# Tuning a nanobody against an MGMT family protein

The target is an MGMT family protein from Neisseriales: MVSAATIKEAVYLVVAAIPSGHVMTYGDIAAMAGWPGRARMVGQLLGSLPEDTQLPWWRVVNAGRTISRRGLTGHDDLQRLILVEEGVTFETNHKIPLRYFYRPASVG

The starting nanobody, numbered sequentially rather than by an antibody scheme: QVQLQESGGGLVQPGGSLRLSCAASGDITKYSFLGWYRQSPGKQRELVATIDRDGRTHHVYSVKGRFTISRENAKNAWYLQMNSLKPEDTGVYYCHASSRRIPDSWGQGTQVTVSS

This is the structural model for those sequences.
């Protein structure tokens, strides 16, 4: 069984690789880290990040292609603002167009 | 949870300047982000600017180049310098402090009116 530290490191590497102006879903990150179907685990790991993290947590969005609504108004607003500054354009339904989704090359 | 109080609002002509201040009752360094929101009549409150612990700032496009957020940790305060004010900037401005781990704090608001 792979340790929690190894899983965490794999998820962080995937998140760190998301380029500016692009996003990935929690599920895509889980799959790329080697743990398909574990989107909730990715969310938990990102929620435990230090307040001063350099990891680009704002580039992670839900499967609906929207920012997760968590009831923390300032945090949600900030995520949107940073993504807009990076060049992301939100649709009127608050979805992020597919062209902004990062799809790293992977082995089949 | 700290208490926040805004000051520096008022009536100003288009093209004028105002400096808003937010005074906190305690240590602001425990928050990840400090910010300013504004609310125009009949509209939802919107984020205007934010500054993090490292001094990195973000501003909405409509105020970029005109507004500058800054912070003074030693005074438990942060500021919004507003230059080249337009009638569209009219609204109630709220200071705000945010973290992933503790509840957000909000000021009570200060009125900014830009009118000829």
């Amino acid at each position: 069984m792979v340790s929690a530290a190894t899983i965490k490191e794999a998820v962080y590497l995937v998140v760190a690789a998301i380029p500016s102006g692009h996003v990935m879903t929690y599920g895509d990150i889980a799959a790329m880290a080697g743990w398909p179907g574990r989107a909730r685990m990715v969310g938990q790991l990102l929620g435990s990040l230090p307040e001063d993290t350099q990891l680009p947590w704002w580039r992670v969005v839900n499967a609906g292609r929207t920012i997760s609504r968590r009831g923390l108004t300032g945090h949600d607003d900030l995520q949107r603002l940073i993504l807009v500054e990076e060049g992301v354009t939100f649709e009127t339904n608050h979805k992020i167009p597919l062209r902004y989704f990062y799809r790293p090359a992977s082995v089949g | 949870q700290v208490q926040l109080q805004e000051s520096g609002g008022g009536l100003v002509q288009p093209g004028g300047s105002l400096r808003l201040s937010c005074a906190a009752s305690g240590d602001i360094t425990k928050y990840s982000f400090l910010g300013w929101y504004r609310q125009s009549p009949g509209k939802q409150r919107e984020l205007v600017a934010t500054i993090d612990r490292d001094g990195r700032t973000h501003h909405v496009y409509s105020v970029k180049g005109r507004f500058t957020i800054s912070r003074e940790n030693a005074k438990n305060a942060w500021y919004l310098q507003m230059n080249s004010l337009k009638p569209e900037d009219t609204g109630v401005y709220y200071c705000h402090a945010s973290s992933r781990r503790i509840p957000d704090s909000w000021g009570q608001g200060t009125q900014v009116t830009v009118s000829s």

All structures and effects on binding described here are computed by a model rather than measured.

## The binder loops near target Glu51 and Gly74

The first mutant, p.Arg53Lys + p.Arg100Tyr, ranks far lower than the starting nanobody, which remains the parent sequence. Both binder arginines, in the CDR2 and CDR3 loops respectively, originally rest against target Glu51, and the backbone of Arg100 also hydrogen-bonds to it. The mutant cannot be placed reliably on the target, and neither substitution can be blamed alone.

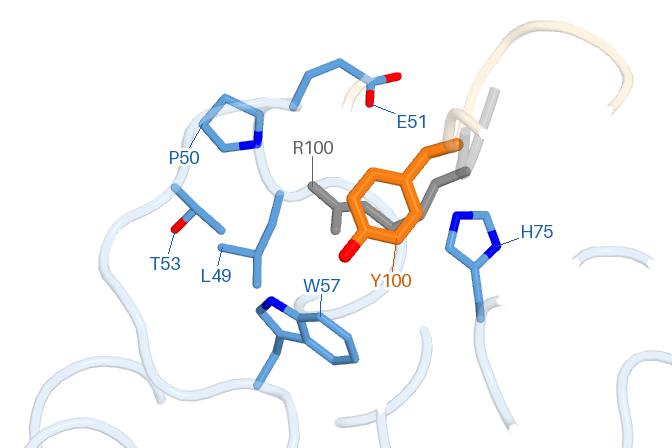
The p.Arg100Tyr site near target Leu49, Glu51 and His75, with the old side chain in gray, the new one in orange and target residues in blue. The close-ups each come from a single predicted structure, whose polar contacts are dashed; the text follows the consensus of the predictions, so the two can differ.

With p.Asp104Phe in CDR3, computed binding goes down sharply. Binder Asp104 only grazes target Leu72, Thr73 and Gly74, and the mutant has no dependable pose, so the contacts do not explain a drop this large.

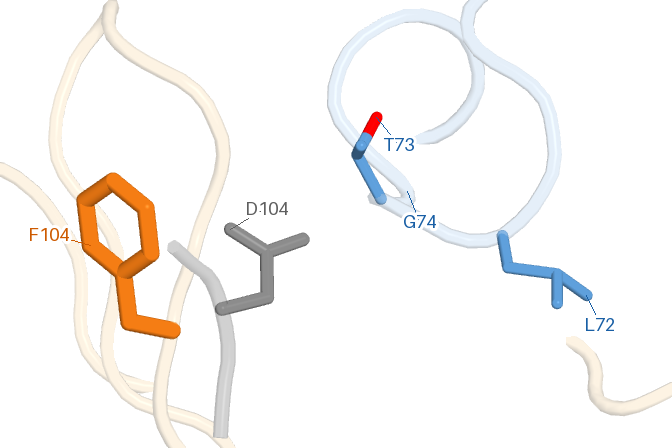
The p.Asp104Phe substitution beside target Leu72, Thr73 and Gly74.

The pair p.Ser32Tyr + p.Thr50Ile underperforms in silico. In the parent sequence, Ser32 of CDR1 hydrogen-bonds to target Glu51, while Thr50 of CDR2 leans on target Leu78. Both replacements add bulk, but with the mutant's placement uncertain, either or both could be responsible.

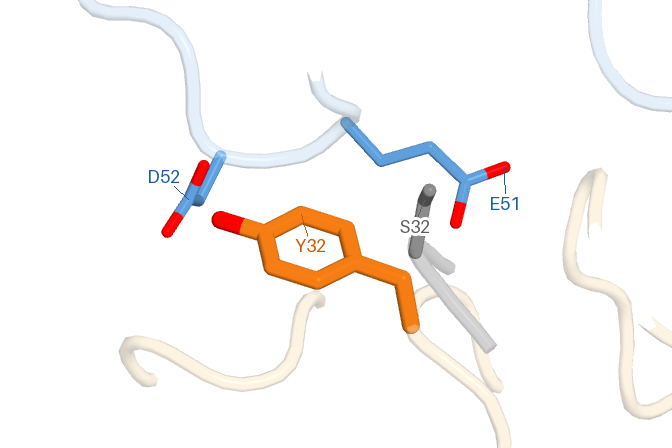
A close-up of p.Ser32Tyr with target Glu51 and Asp52.

The single substitution p.Ser32Asn ranks lower than the parent sequence. Asparagine could in principle take over serine's hydrogen bond to target Glu51, yet no convincing complex emerges. Being polar is apparently not enough at this position.

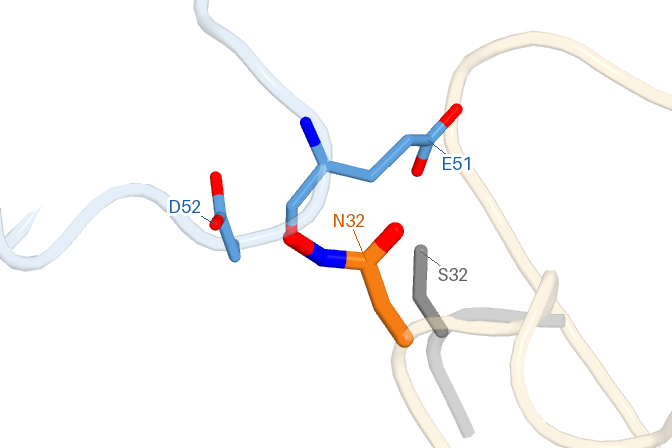
Target Glu51 and Asp52 next to p.Ser32Asn.

At the same position, p.Ser32Gly ranks far higher and becomes the parent sequence. Glycine gives up the hydrogen bond and hardly reaches target Glu51. Elsewhere, though, binder Phe33 now meets target His75, binder His58 meets target Leu78, and binder Asp104 hydrogen-bonds to the backbone of target Gly74. Removing the side chain, or freeing the backbone, may let the whole nanobody settle into a better fit.

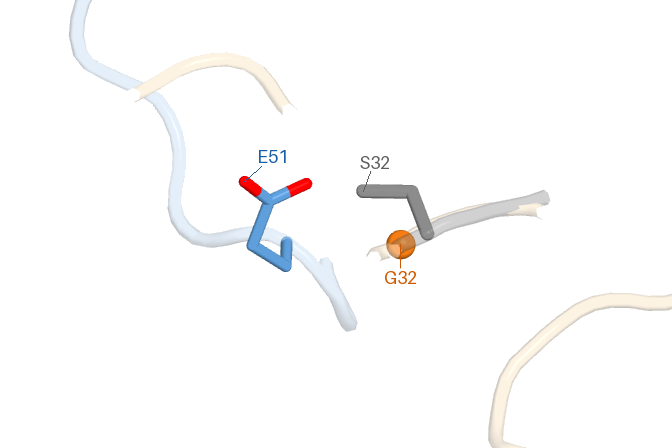
The p.Ser32Gly substitution beside target Glu51.

Next, p.Gly32Trp underperforms the new parent sequence by a wide margin in silico. The largest side chain replaces a glycine that just skims target Glu51, and no trustworthy pose results. Together with serine, asparagine and tyrosine, this suggests that position 32 does best without a side chain.

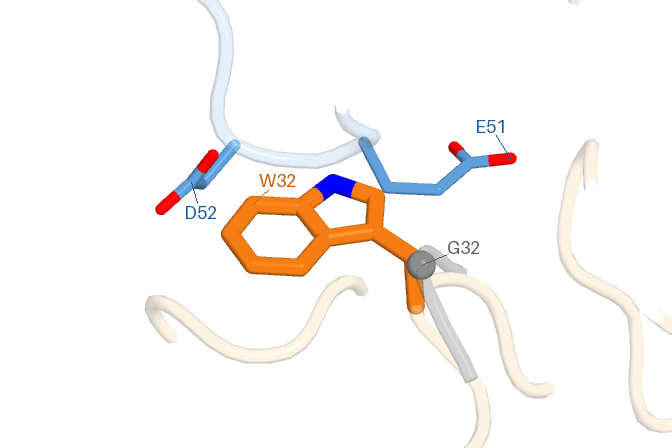
A view of p.Gly32Trp with target Glu51 and Asp52.

Tried again with Gly32 in place, p.Asp104Phe ranks far lower. This time the binder's aspartate has a visible job, lying against target Thr73 and hydrogen-bonding to the backbone of target Gly74. The mutant's geometry is unresolved, but a phenyl ring cannot make that bond, which plausibly adds to the cost.

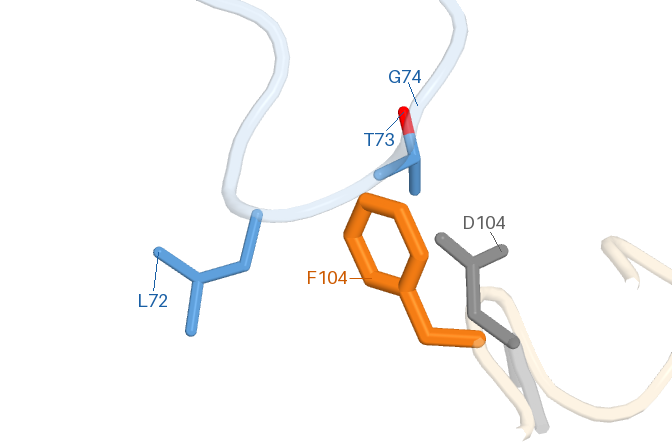
The p.Asp104Phe mutant laid onto the earlier design's pose, beside target Leu72, Thr73 and Gly74.

## CDR2, CDR3 and the target helix from Gly74 to Glu85

For the CDR3 pair p.Ser98Arg + p.Arg100Lys, computed binding goes down. Binder Ser98 hydrogen-bonds to target His75, whereas Arg98 lies across target His75 and Leu78 and forms a salt bridge with Asp77. Binder Lys100 keeps arginine's hydrogen bonds but no longer presses on target Leu49 or His75. The contacts that arrived with Gly32 also vanish, so the salt bridge may come at the expense of the wider fit.

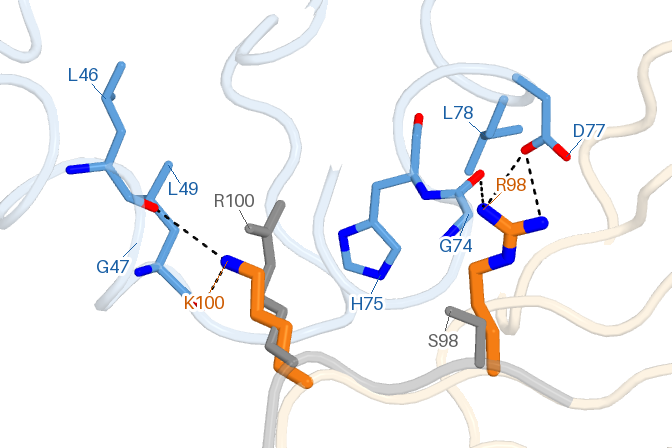
The p.Ser98Arg + p.Arg100Lys pair among target Leu49, His75, Asp77 and Leu78.

The mutant p.Arg56Tyr + p.Ser98Thr ranks much lower. Binder Arg56, in CDR2, has no lasting partner in the parent sequence, while Ser98 bonds to target His75. Threonine keeps a hydroxyl but adds a methyl group that might crowd the site. Without a reliable pose or separate mutants, the cause stays open.

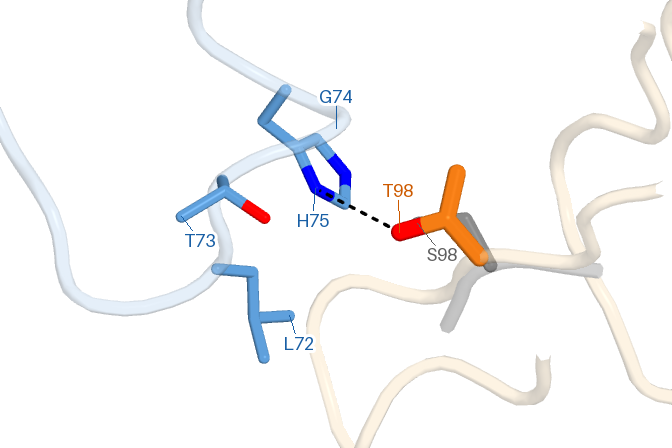
The p.Ser98Thr site alongside target residues Leu72 through His75.

In CDR2, p.Thr50Trp + p.His58Asn underperforms heavily in silico. Both original residues touch target Leu78, and binder His58 also covers target Leu81, Ile82 and Glu85, hydrogen-bonding to the last. The model finds no secure placement for the mutant. Tryptophan may be too large, asparagine may cover too little of this mostly hydrophobic helix face, or both.

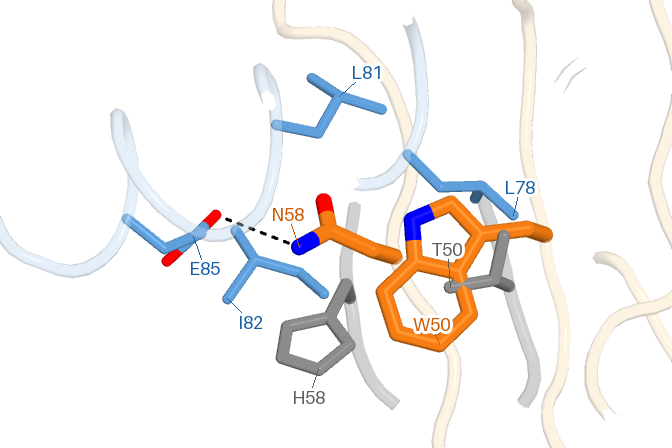
The p.Thr50Trp + p.His58Asn pair with target Leu78, Leu81, Ile82 and Glu85.

With p.Ser99Thr in CDR3, computed binding goes down steeply. The binder's serine hydrogen-bonds to target Glu51, but threonine merely rests against it. The extra methyl group probably keeps the hydroxyl from lining up with the carboxylate, a reminder that similar chemistry does not guarantee similar geometry.

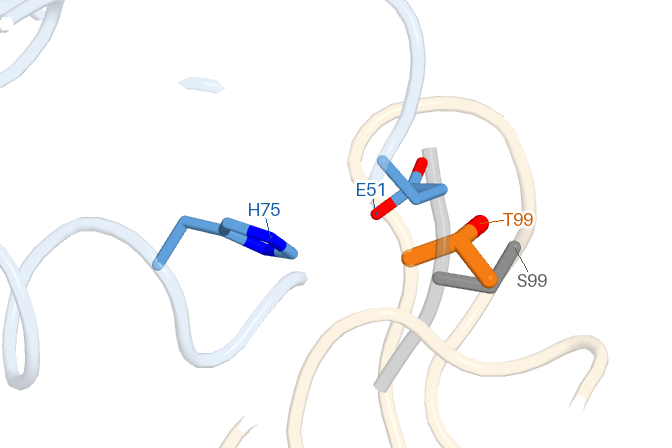
Target Glu51 and His75 around p.Ser99Thr.

Back in CDR2, p.His58Trp ranks far lower. Tryptophan still covers target Leu81, Ile82 and Glu85, but loses histidine's contact with Leu78 and its hydrogen bond to Glu85. The backbone of neighboring binder His59 also lets go of that glutamate. The larger ring seems to upset this polar anchor, and a new bond from binder Arg100 to the backbone of target Pro50 does not compensate.

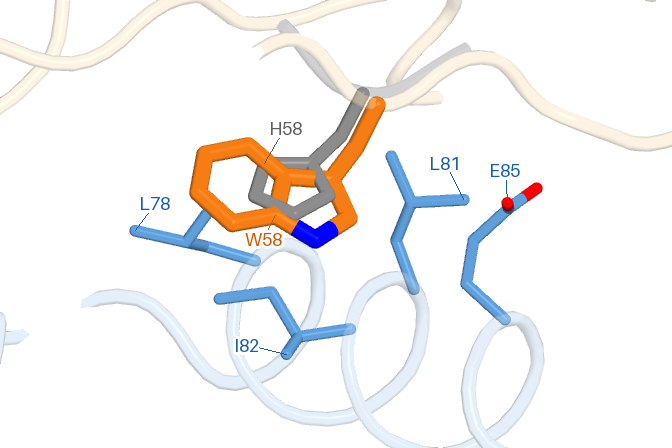
A close-up of p.His58Trp with target Leu78, Leu81, Ile82 and Glu85.

The alternative p.His58Met greatly underperforms in silico. Methionine touches the same target residues as tryptophan and likewise lacks the hydrogen bond to target Glu85. Binder Lys64 gains a salt bridge to that glutamate, but binder Tyr37 and Asp54 lose their bonds to target Asp77 and Gln54, respectively. Histidine's mix of a compact ring and hydrogen bonding appears hard to replace.

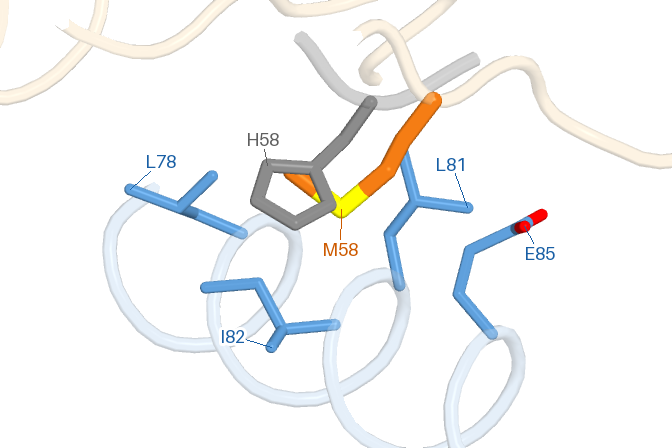
Target Leu78, Leu81, Ile82 and Glu85 beside p.His58Met.

## CDR3 and the target backbone

On its own, p.Arg100Lys outperforms the parent sequence in silico and is carried forward. Lysine keeps the hydrogen bond to the backbone of target Leu49, and its own backbone still bonds to target Glu51. It sheds arginine's packing against target Leu49 and His75, so the contacts offer no clear reason for the gain. The result does point to Arg98 as the liability in the earlier pair.

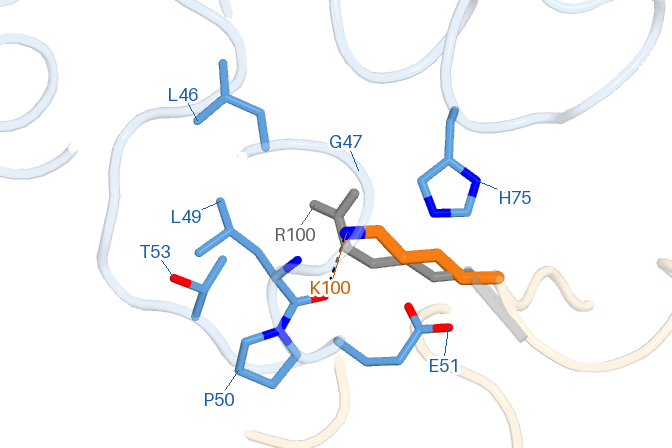
The p.Arg100Lys substitution near target Leu46, Leu49, Glu51 and His75.

Adding p.His59Tyr + p.Ser98Gly makes computed binding go up, and both join the parent sequence. Binder Tyr59, in CDR2, keeps the main-chain bond to target Glu85, while Gly98 gives up serine's bond to target His75. Binder Lys64 gains a salt bridge with target Glu85, and binder Lys100 and Arg101 gain hydrogen bonds to the target backbone at Leu46 and Ser48, respectively. Glycine may let CDR3 reshape, although neither substitution is tested alone.

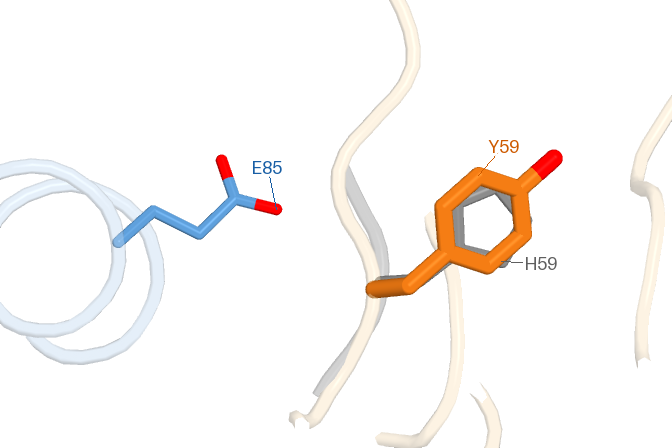
A view of p.His59Tyr with target Glu85.

The mutant p.Asp104Leu ranks far lower than this parent sequence. Leucine sits against target Thr73 but cannot reproduce aspartate's bond to the backbone of target Gly74. Binder Arg101 also loses its bonds to the target backbone at Ser48 and Leu49. As with phenylalanine, a hydrophobic side chain seems a poor match for this stretch of backbone.

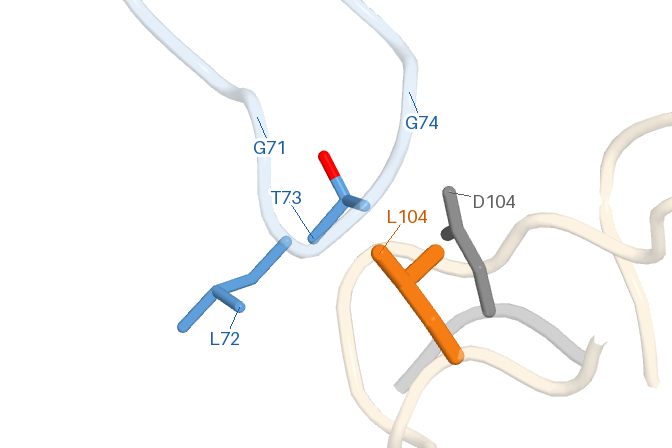
The p.Asp104Leu site alongside target residues Gly71 through Gly74.

The reversal p.Lys100Arg leaves computed binding about unchanged, so lysine stays. Arginine bonds to the target backbone at Leu49 and Pro50 instead of Leu46 and Leu49. Binder Arg56 gains a bond to target Gln54, while binder Lys64 loses its salt bridge. Either long, positive side chain can serve backbone carbonyls, and lysine's earlier advantage seems to depend on the surrounding sequence.

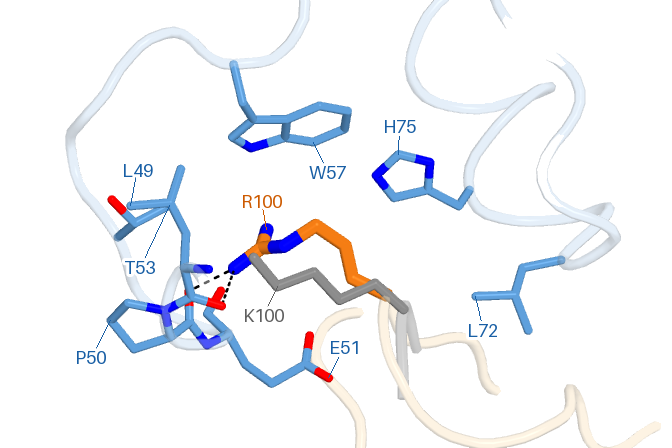
The p.Lys100Arg substitution among target Leu49, Pro50, Glu51 and His75.

## Around target Leu78

With p.Thr50Leu in CDR2, computed binding goes down a long way. Leucine touches target Leu78 just as threonine does. Binder Lys64 loses its salt bridge, while binder His58 reaches target Leu78 and binder Asp104 bonds to the backbone of target Thr73. These mixed changes hardly explain the drop, though every mutant with a larger residue at position 50 ranks lower, hinting at limited room.

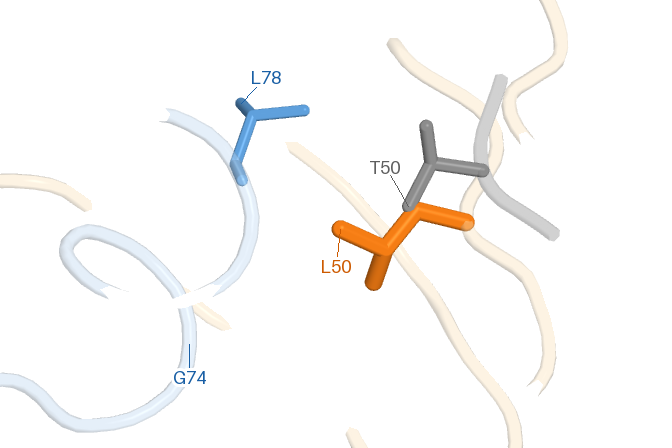
A close-up of p.Thr50Leu with target Gly74 and Leu78.

The combination p.Phe33Tyr + p.Tyr59Arg underperforms in silico. In CDR1, Tyr33 keeps phenylalanine's contacts with target Gly74, His75 and Leu78 and adds hydrogen bonds to the backbone of the first two. Binder Arg59, however, loses the main-chain bond to target Glu85, and the salt bridge from binder Lys64 goes too. Those losses may outweigh the new bonds, but the two effects cannot be separated.

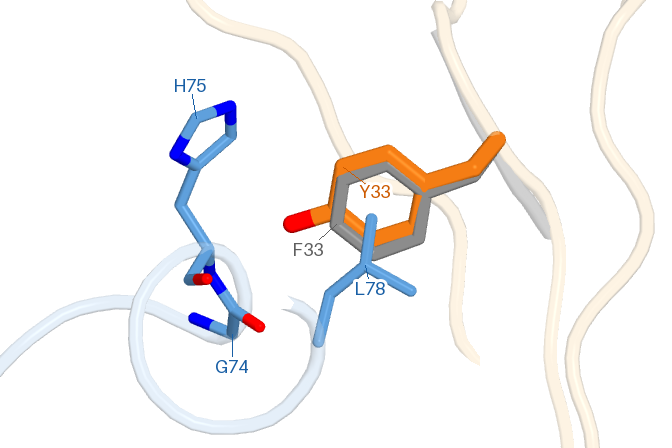
Target Gly74, His75 and Leu78 around p.Phe33Tyr.

## The whole interface

The best design carries p.Ser32Gly + p.His59Tyr + p.Ser98Gly + p.Arg100Lys. It ranks far higher than the starting nanobody, and its interface is predicted with confidence.

Its sequence: QVQLQESGGGLVQPGGSLRLSCAASGDITKYGFLGWYRQSPGKQRELVATIDRDGRTHYVYSVKGRFTISRENAKNAWYLQMNSLKPEDTGVYYCHAGSKRIPDSWGQGTQVTVSS

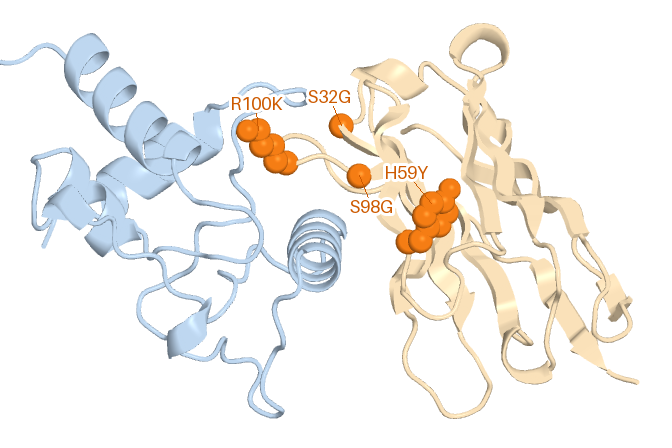
The final complex, with the target in pale blue, the binder in pale orange and side chains that differ from the start as orange spheres.

Along the target helix, the predictions favor hydrophobic cover with polar anchors. Binder Phe33, framework Leu47 and a compact Thr50 surround target Leu78, while framework Tyr37 hydrogen-bonds to target Asp77. Binder His58 covers target Leu81 and Ile82 and bonds to Glu85, which is also held by the binder's Tyr59 backbone and positively charged Lys64.

From CDR3, they favor well-placed hydrogen bonds. That means a small hydroxyl at Ser99 for target Glu51, and aspartate at 104 for the backbone of target Gly74. Lysine or arginine at 100, together with Arg101, supplies donors for the target backbone around Leu49. Glycine is favored at binder position 32, and also suits 98, at least alongside Tyr59.

The predictions disfavor side chains at binder position 32, extra bulk at 50, arginine at 98, branching at 99, hydrophobic residues at 104 and each tested replacement for His58. They also favor the overall fit above any single contact: a mutant can gain a salt bridge and rank lower, or give up a hydrogen bond and rank far higher.